# Minibinder design against NrtS

The target is the nitrate/nitrite transporter NrtS from Ruegeria arenilitoris.

Target sequence: MAKFLNLAMQPSVMRRAGRIALIIGSVFFLINYADKLIAGTITRPEIIKAMVSYCVPYCVSTYSSVMAVIESESA

Starting binder sequence: SESAMEEFLNDPQIKLQIKLSLFIALGEMAEDKFEKIVKSGGKDKKAIAMYKKFMAEQEEVGKEIPEVLKQL

Co-folded model of the target and the binder:
Amino acid sequence: MAKFLNLAMQPSVMRRAGRIALIIGSVFFLINYADKLIAGTITRPEIIKAMVSYCVPYCVSTYSSVMAVIESESA
Amino acid sequence: SESAMEEFLNDPQIKLQIKLSLFIALGEMAEDKFEKIVKSGGKDKKAIAMYKKFMAEQEEVGKEIPEVLKQL
């Protein structure tokens, strides 16, 4: 647990995860909710789902990057 | 709950987000190793092995993306 968190908080890992989250999260947000946002009809459950759309890519990138570092160290 | 997590992970849109994110991350990790290979003049055997691994994984994920798109 502590090793995973230490690696996940490395600037290079966080920078990659943030970039991927912004790209993927924003694409899906626009596809799903842009019309509702412009019309002012977006609901609280939809905002929560939009936030999840950013969290998922962030977590996937972080996990992948950390596992790659661990694998590199054990090889 | 466990049932809610299973429903969340079975959503085709969530699956697509996961696979696209992984595809991009693998490509960037491969690019990082490619730069190490070039800087070492092809002598960094570990970087070559990691590069090949990431490219193979990225190709596999890339094959899966069209299948997930069909579920939308």
């Amino acid at each position: 647990m502590a090793k995973f968190l230490n690696l996940a908080m490395q600037p290079s890992v966080m920078r990659r995860a943030g970039r991927i989250a912004l790209i993927i999260g924003s694409v899906f947000f626009l596809i799903n909710y842009a019309d509702k946002l412009i019309a002012g009809t977006i609901t609280r459950p939809e905002i929560i789902k939009a936030m999840v759309s950013y969290c998922v890519p962030y977590c996937v990138s972080t996990y992948s990057s950390v596992m790659a570092v661990i694998e590199s160290e054990s090889a | 709950s466990e049932s809610a997590m299973e429903e969340f992970l079975n959503d085709p849109q969530i699956k697509l987000q996961i696979k696209l994110s992984l595809f991009i991350a693998l490509g960037e990790m491969a690019e990082d190793k490619f730069e190490k290979i070039v800087k070492s003049g092809g002598k960094d055997k570990k970087a070559i092995a990691m590069y090949k691994k990431f490219m193979a994984e990225q190709e596999e994920v890339g094959k899966e993306i069209p299948e997930v798109l069909k579920q939308l």

All structures and binding outcomes here are computed predictions, presumably reasonable guesses but not measurements.

## Binder helix 3 and the target's arginines

Round 1 tests G62A in binder helix 3, where Gly62 has no steady contact with the target. Carrying G62A, the binder is predicted to be about unchanged in binding relative to the starting design. Ala62 also stays clear of the target, so alanine's greater preference for helices seems to count for little here. The starting sequence remains the working design.

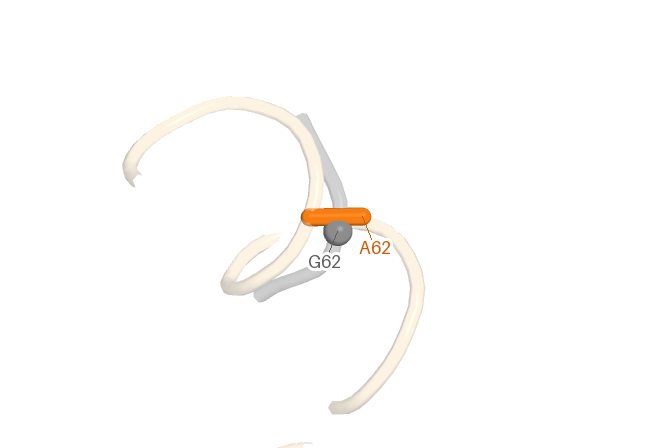
G62A, with the old residue in gray and the new one in orange; target residues, blue in close-ups, are too distant to be drawn. In every panel, a dashed line is a polar contact in that particular model; a bond that most other predictions lack is treated as absent in the text.

Round 2 tests E28D in binder helix 2. Glu28 lies against target Arg16 and forms salt bridges with both it and target Arg19. Given E28D, the binder is expected to bind far better. Asp28 keeps the same contacts, so a change of partners cannot explain the gain. One possibility is that the shorter side chain, with fewer rotatable bonds, gives up less freedom when the arginines hold it in place. E28D joins the working design.

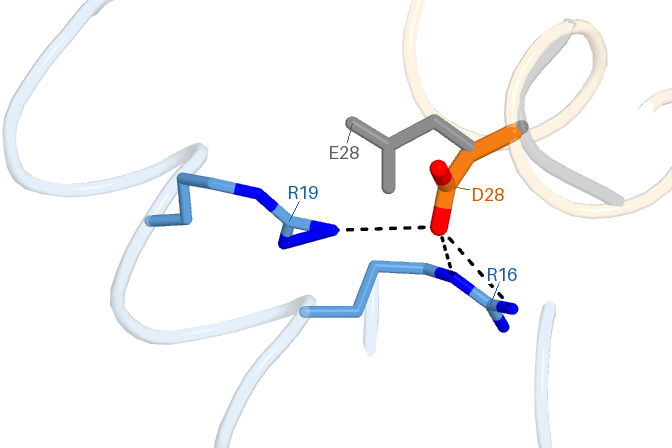
E28D, with target Arg16 and Arg19.

Round 3 tests F54L in helix 3, where Phe54 rests against target Ala68. The mutation probably makes little difference to modelled binding. Leu54 only grazes Ala68, while binder Ala25 gains contact with target Ser61, and binder Met29 with target Ser65 and Ala68. These additions may offset the loss of the ring. Phe54 stays.

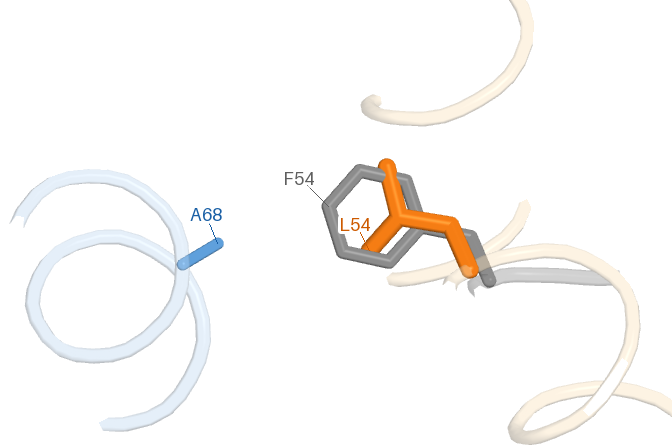
F54L, with target Ala68.

## Binder helix 2 beside target Pro57 and Ser64

Round 4 combines Q13K+S21F+M29G, all in helix 2. Binder Gln13 touches target Phe28 and hydrogen bonds to target Asn32, Ser21 meets target Pro57 and Val60, and Met29 lies against target Ser64. Swapping in the three is predicted to leave a far weaker binder. It can no longer be placed reliably on the target, so its new contacts are unknown. A phenyl ring may be too large for the space at position 21, but no single mutation can be blamed. None is kept.

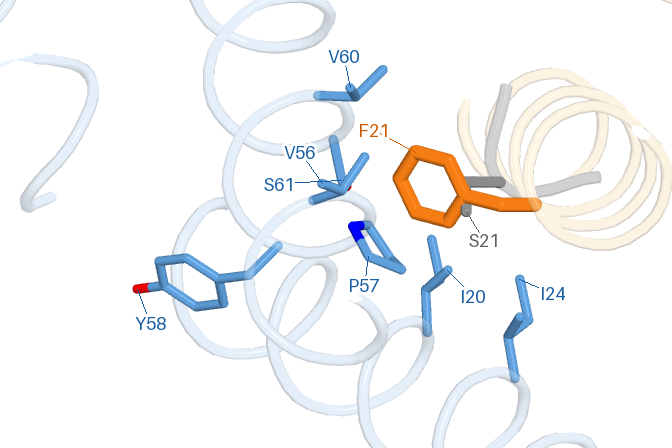
S21F, with target Ile20, Ile24, Pro57, Val60 and their neighbours.

Round 5 tests M29V alone, again replacing the methionine that touches target Ser64. With it, predicted binding is greatly impaired relative to the working design. Val29 meets target Ala68 instead, and the interface shifts. Binder Leu22 replaces binder Ile18 against target Val60, and binder Lys53 loses its close packing with target Glu71. Binder Lys33 gains a hydrogen bond to target Ser72, and binder Lys46 reaches target Ala75. Valine branches next to the backbone and may fit this helical site poorly, and losing Ser64 may add to the cost. Met29 stays.

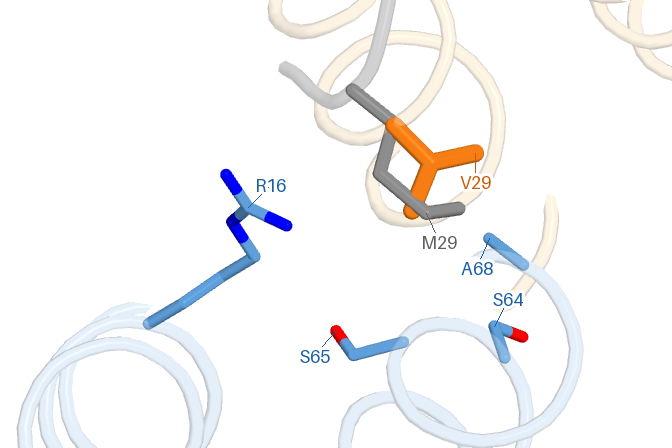
M29V, with target Arg16, Ser64, Ser65 and Ala68.

Round 6 tests S21G, removing the side chain that meets target Pro57 and Val60. If the binder is given S21G, it is expected to bind better. Gly21 only brushes target Ile20, Ile24, Pro57 and Val60, but its neighbours adjust. Binder Leu20 gains target Ile24, binder Ala25 gains target Ser61, and binder Gln17 trades target Ile24 for Val56. Glycine usually costs helix stability, but here it may let the helices settle closer while taking a hydroxyl out of a nonpolar patch. S21G is carried forward.

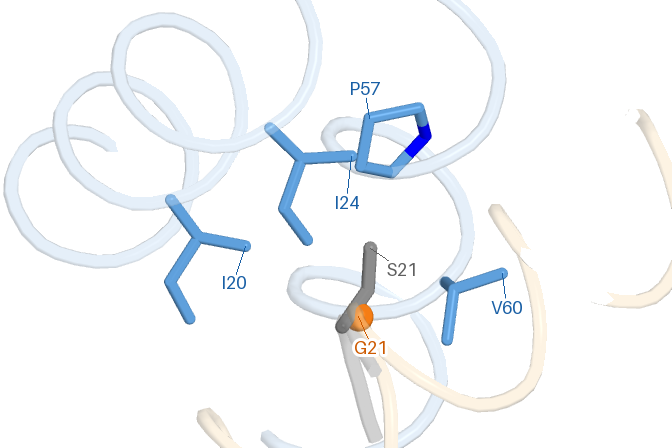
S21G, with target Ile20, Ile24, Pro57 and Val60.

## Positions along binder helix 3

Round 7 tests E60K, a charge reversal at binder Glu60, which has no lasting target contact. The mutation probably makes no real difference to computed binding. Lys60 finds no partner either, which suggests that this charge is too remote to matter. Glu60 stays.

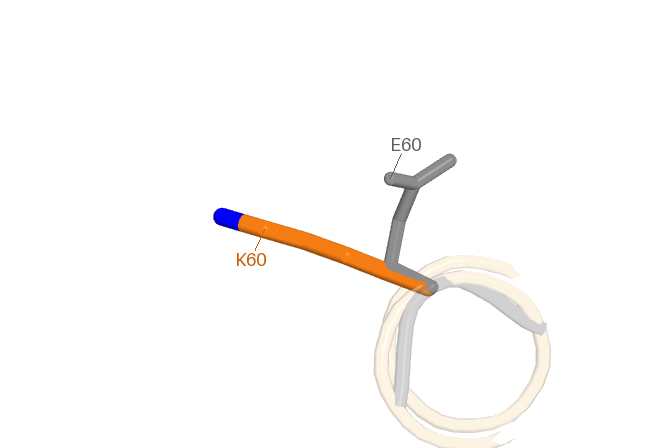
E60K, with no target residue near enough to be drawn.

Round 8 tests Q58R at nearby binder Gln58, which also lacks a steady target partner. Swapping it in is predicted to leave an about equally good binder. Arg58 does not engage the target despite its longer reach, the likely reason that so little changes. The mutation is dropped.

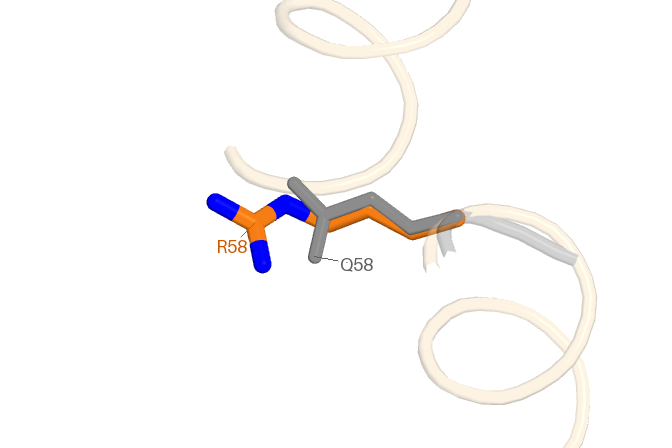
Q58R, with no target residue within drawing range.

## The patch around target Ile24 and Phe28

Round 9 tests Q17Y in helix 2, where Gln17 sits among target Phe28, Ser53 and Val56. Carrying Q17Y, the binder is predicted to be severely impaired in binding compared with the working design. No dependable bound arrangement emerges. The rigid tyrosine ring plausibly cannot fit where the slimmer, flexible glutamine does. Gln17 stays.

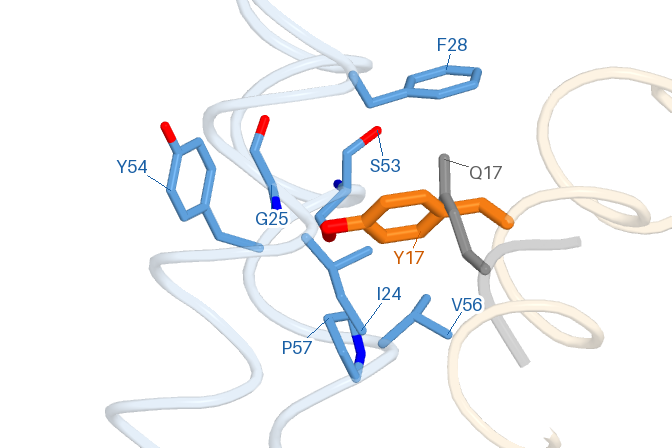
Q17Y, with target Phe28, Ser53, Val56 and surrounding residues.

Round 10 tests L20I, one helical turn along, where binder Leu20 leans on target Ile24 and Phe28. Given this mutation, the binder is expected to bind far worse. Ile20 in the binder touches the same residues, but binder Gln13 loses target Phe28 and binder Gln17 loses target Val56. Moving the branch closer to the backbone may nudge these neighbours out of place, even though size and hydrophobicity hardly change. Leu20 stays.

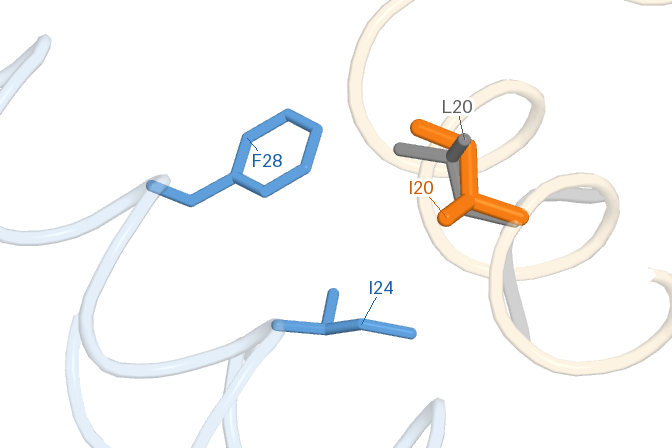
L20I, with target Ile24 and Phe28.

Round 11 combines E2P+I24M+K33E. Binder Ile24, in helix 2, contacts the target's Ile20 and Ile24, while binder Glu2 in helix 1 and Lys33 in helix 2 have no steady partners. Together the mutations improve predicted binding. Met24 keeps the old contacts and adds target Ile23, whereas Pro2 and Glu33 remain off the interface. A longer, flexible side chain covering more nonpolar surface is a plausible reason, but effects of the other mutations on folding or overall charge cannot be separated from it. All three enter the working design.

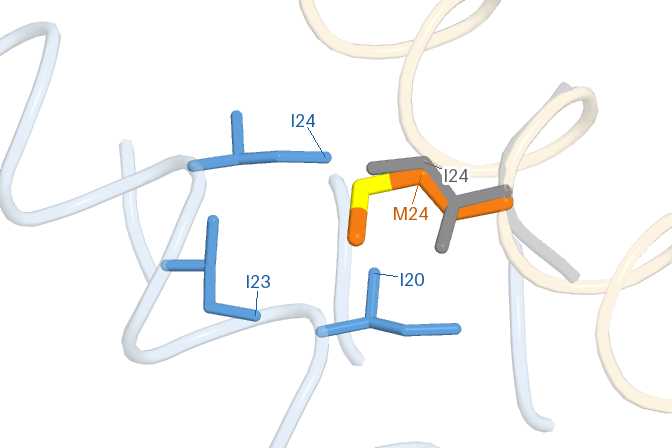
I24M, with target Ile20, Ile23 and Ile24.

## Along the target from Ser53 to Glu71

Round 12 tests K53H in helix 3, where Lys53 lies against target Glu71 and forms a salt bridge with it. Swapping in histidine leaves modelled binding about as good as before. His53 makes only faint contact with Glu71, and the salt bridge is gone. That pairing apparently contributes little, perhaps because water competes for both charges. Lys53 is retained.

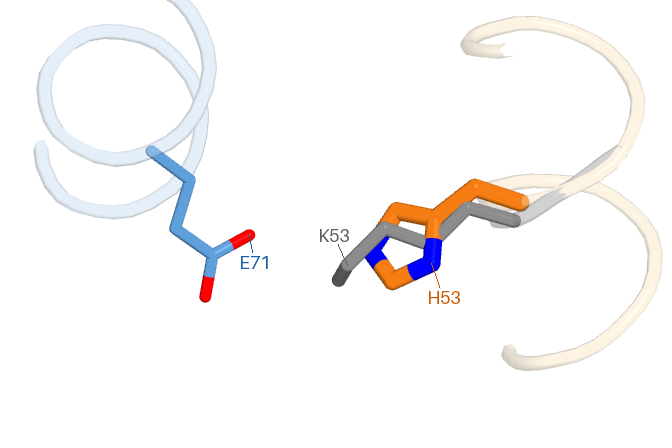
K53H, with target Glu71.

Round 13 combines G21M+D28W+M29D in helix 2. Gly21 skims target Ile20, Ile24, Pro57 and Val60, Asp28 pairs with target Arg16 and Arg19, and Met29 touches target Ser64. Carrying this set, the binder falls far below the working design in predicted binding. Its placement is too uncertain to assign contacts. Crowding at position 21 and loss of the acid at 28 are both reasonable suspects, though the new charge at 29 could also contribute. The set is discarded.

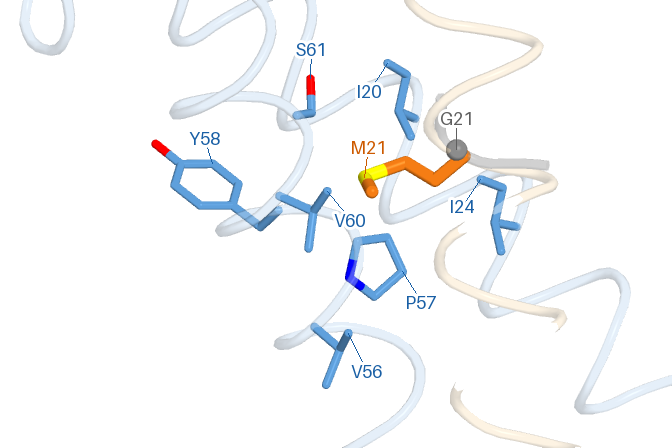
G21M, with target Ile20, Ile24, Pro57, Val60 and nearby residues.

Round 14 tests L22F in helix 2, where Leu22 only just reaches target Val60 and Ser64. If given L22F, the binder is expected to bind much as before. Phe22 makes fuller contact with both and adds target Tyr63. The contacts do not explain why this extra packing brings no gain. Leu22 stays.

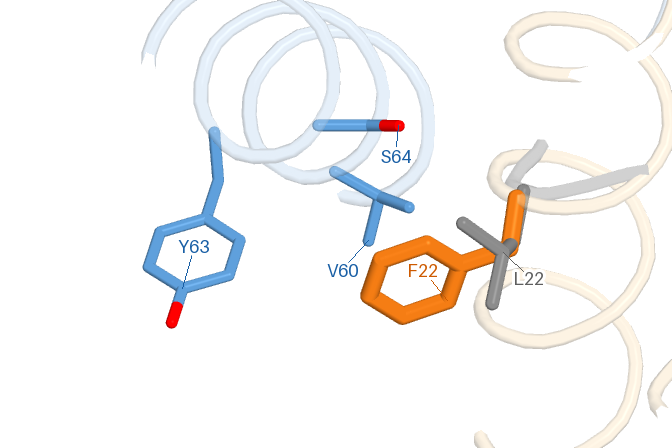
L22F, with target Val60, Tyr63 and Ser64.

Round 15 combines L16F+Q17L+M29W in helix 2. Leu16 touches target Phe28, Gln17 meets target Phe28, Ser53 and Val56, and Met29 rests on target Ser64. The combination sharply impairs computed binding. All three new residues keep those partners, while Leu17 adds target Pro57 and Trp29 adds target Ser65 and Ala68, with a hydrogen bond to Ser65.

Elsewhere, binder Gln13 switches its hydrogen bond from target Asn32 to Lys49, binder Leu20 loses target Phe28, and binder Asp28 loses its salt bridge to target Arg16. The added bulk may displace helix 2 from more valuable interactions, though the round cannot say which mutation is responsible. None is kept.

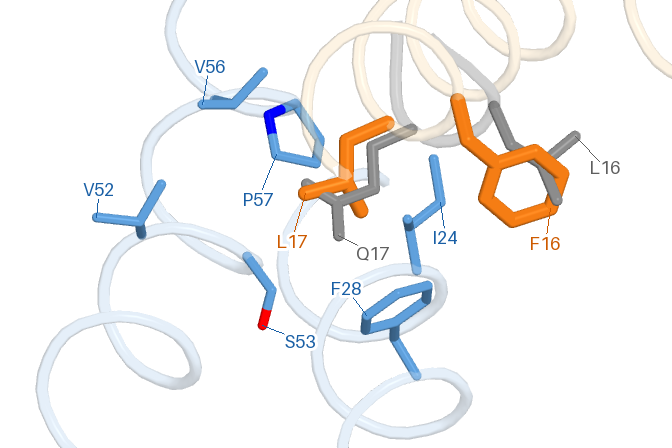
L16F+Q17L, with target Ile24, Phe28, Val52, Ser53, Val56 and Pro57.

Round 16 tests M29N, putting a polar amide in place of the methionine beside target Ser64. The swap is predicted to leave a roughly equal binder. Asn29 hydrogen bonds to Ser64 and touches target Ala68. Binder Leu22 settles against target Val60, binder Lys46 gains hydrogen bonds to the backbone of target Glu71 and Ser74, and binder Lys53 loses its packing with Glu71. A polar contact with Ser64 seems able to stand in for a nonpolar one. The working design keeps Met29.

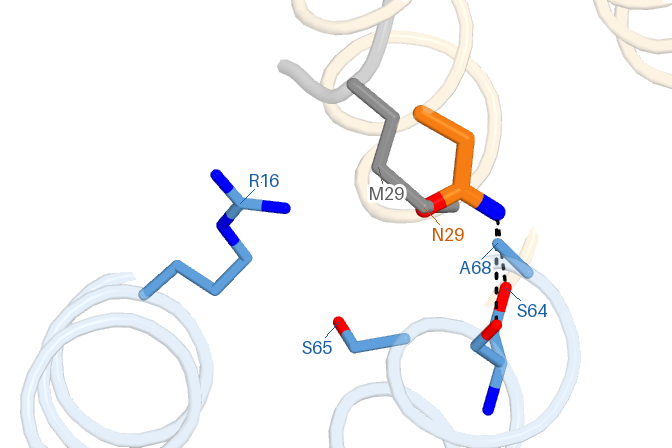
M29N, with target Arg16, Ser64, Ser65 and Ala68.

## The whole interface

The best design overall carries E2P+S21G+I24M+E28D+K33E. It is predicted to bind far better than the starting design, and its interface is modelled with confidence.

Final binder sequence: SPSAMEEFLNDPQIKLQIKLGLFMALGDMAEDEFEKIVKSGGKDKKAIAMYKKFMAEQEEVGKEIPEVLKQL

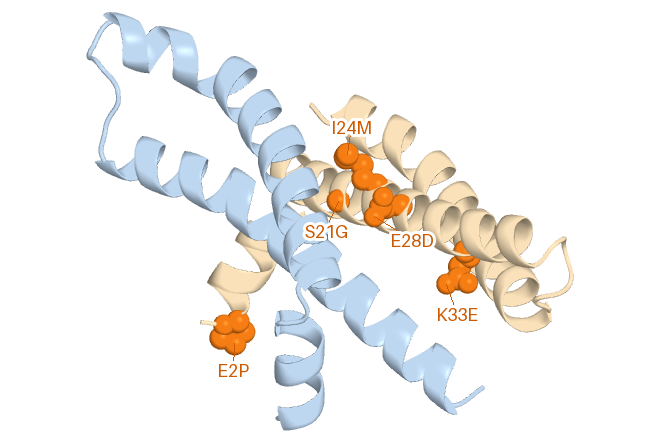
The final complex, with the target in pale blue, the binder in pale orange and the side chains that differ from the start as orange spheres.

The predictions favor a binder whose helix 2 fits closely against the target's nonpolar Ile20, Ile23, Ile24, Phe28, Val56 and Val60. On the binder, they prefer glycine to serine at 21, leucine to isoleucine at 20, and glutamine to tyrosine at 17. Flexible methionine appears to suit position 24, although it is tested only in combination. Polar anchors flank this patch: binder Gln13 hydrogen bonds to target Asn32, binder Asp32 pairs with target Arg16, and the acid at binder position 28, preferably the short aspartate, engages target Arg16 and Arg19.

Binder position 29 accepts methionine or asparagine, both of which reach target Ser64. Binder positions 22, 53 and 54 tolerate the substitutions tried, and those at 58, 60 and 62 offer no predicted gain. The predictions argue against branching next to the backbone at 20 or 29 and against a large ring at 17. Less directly, from combined mutations, they also discourage bulk at 21 and loss of the acid at 28.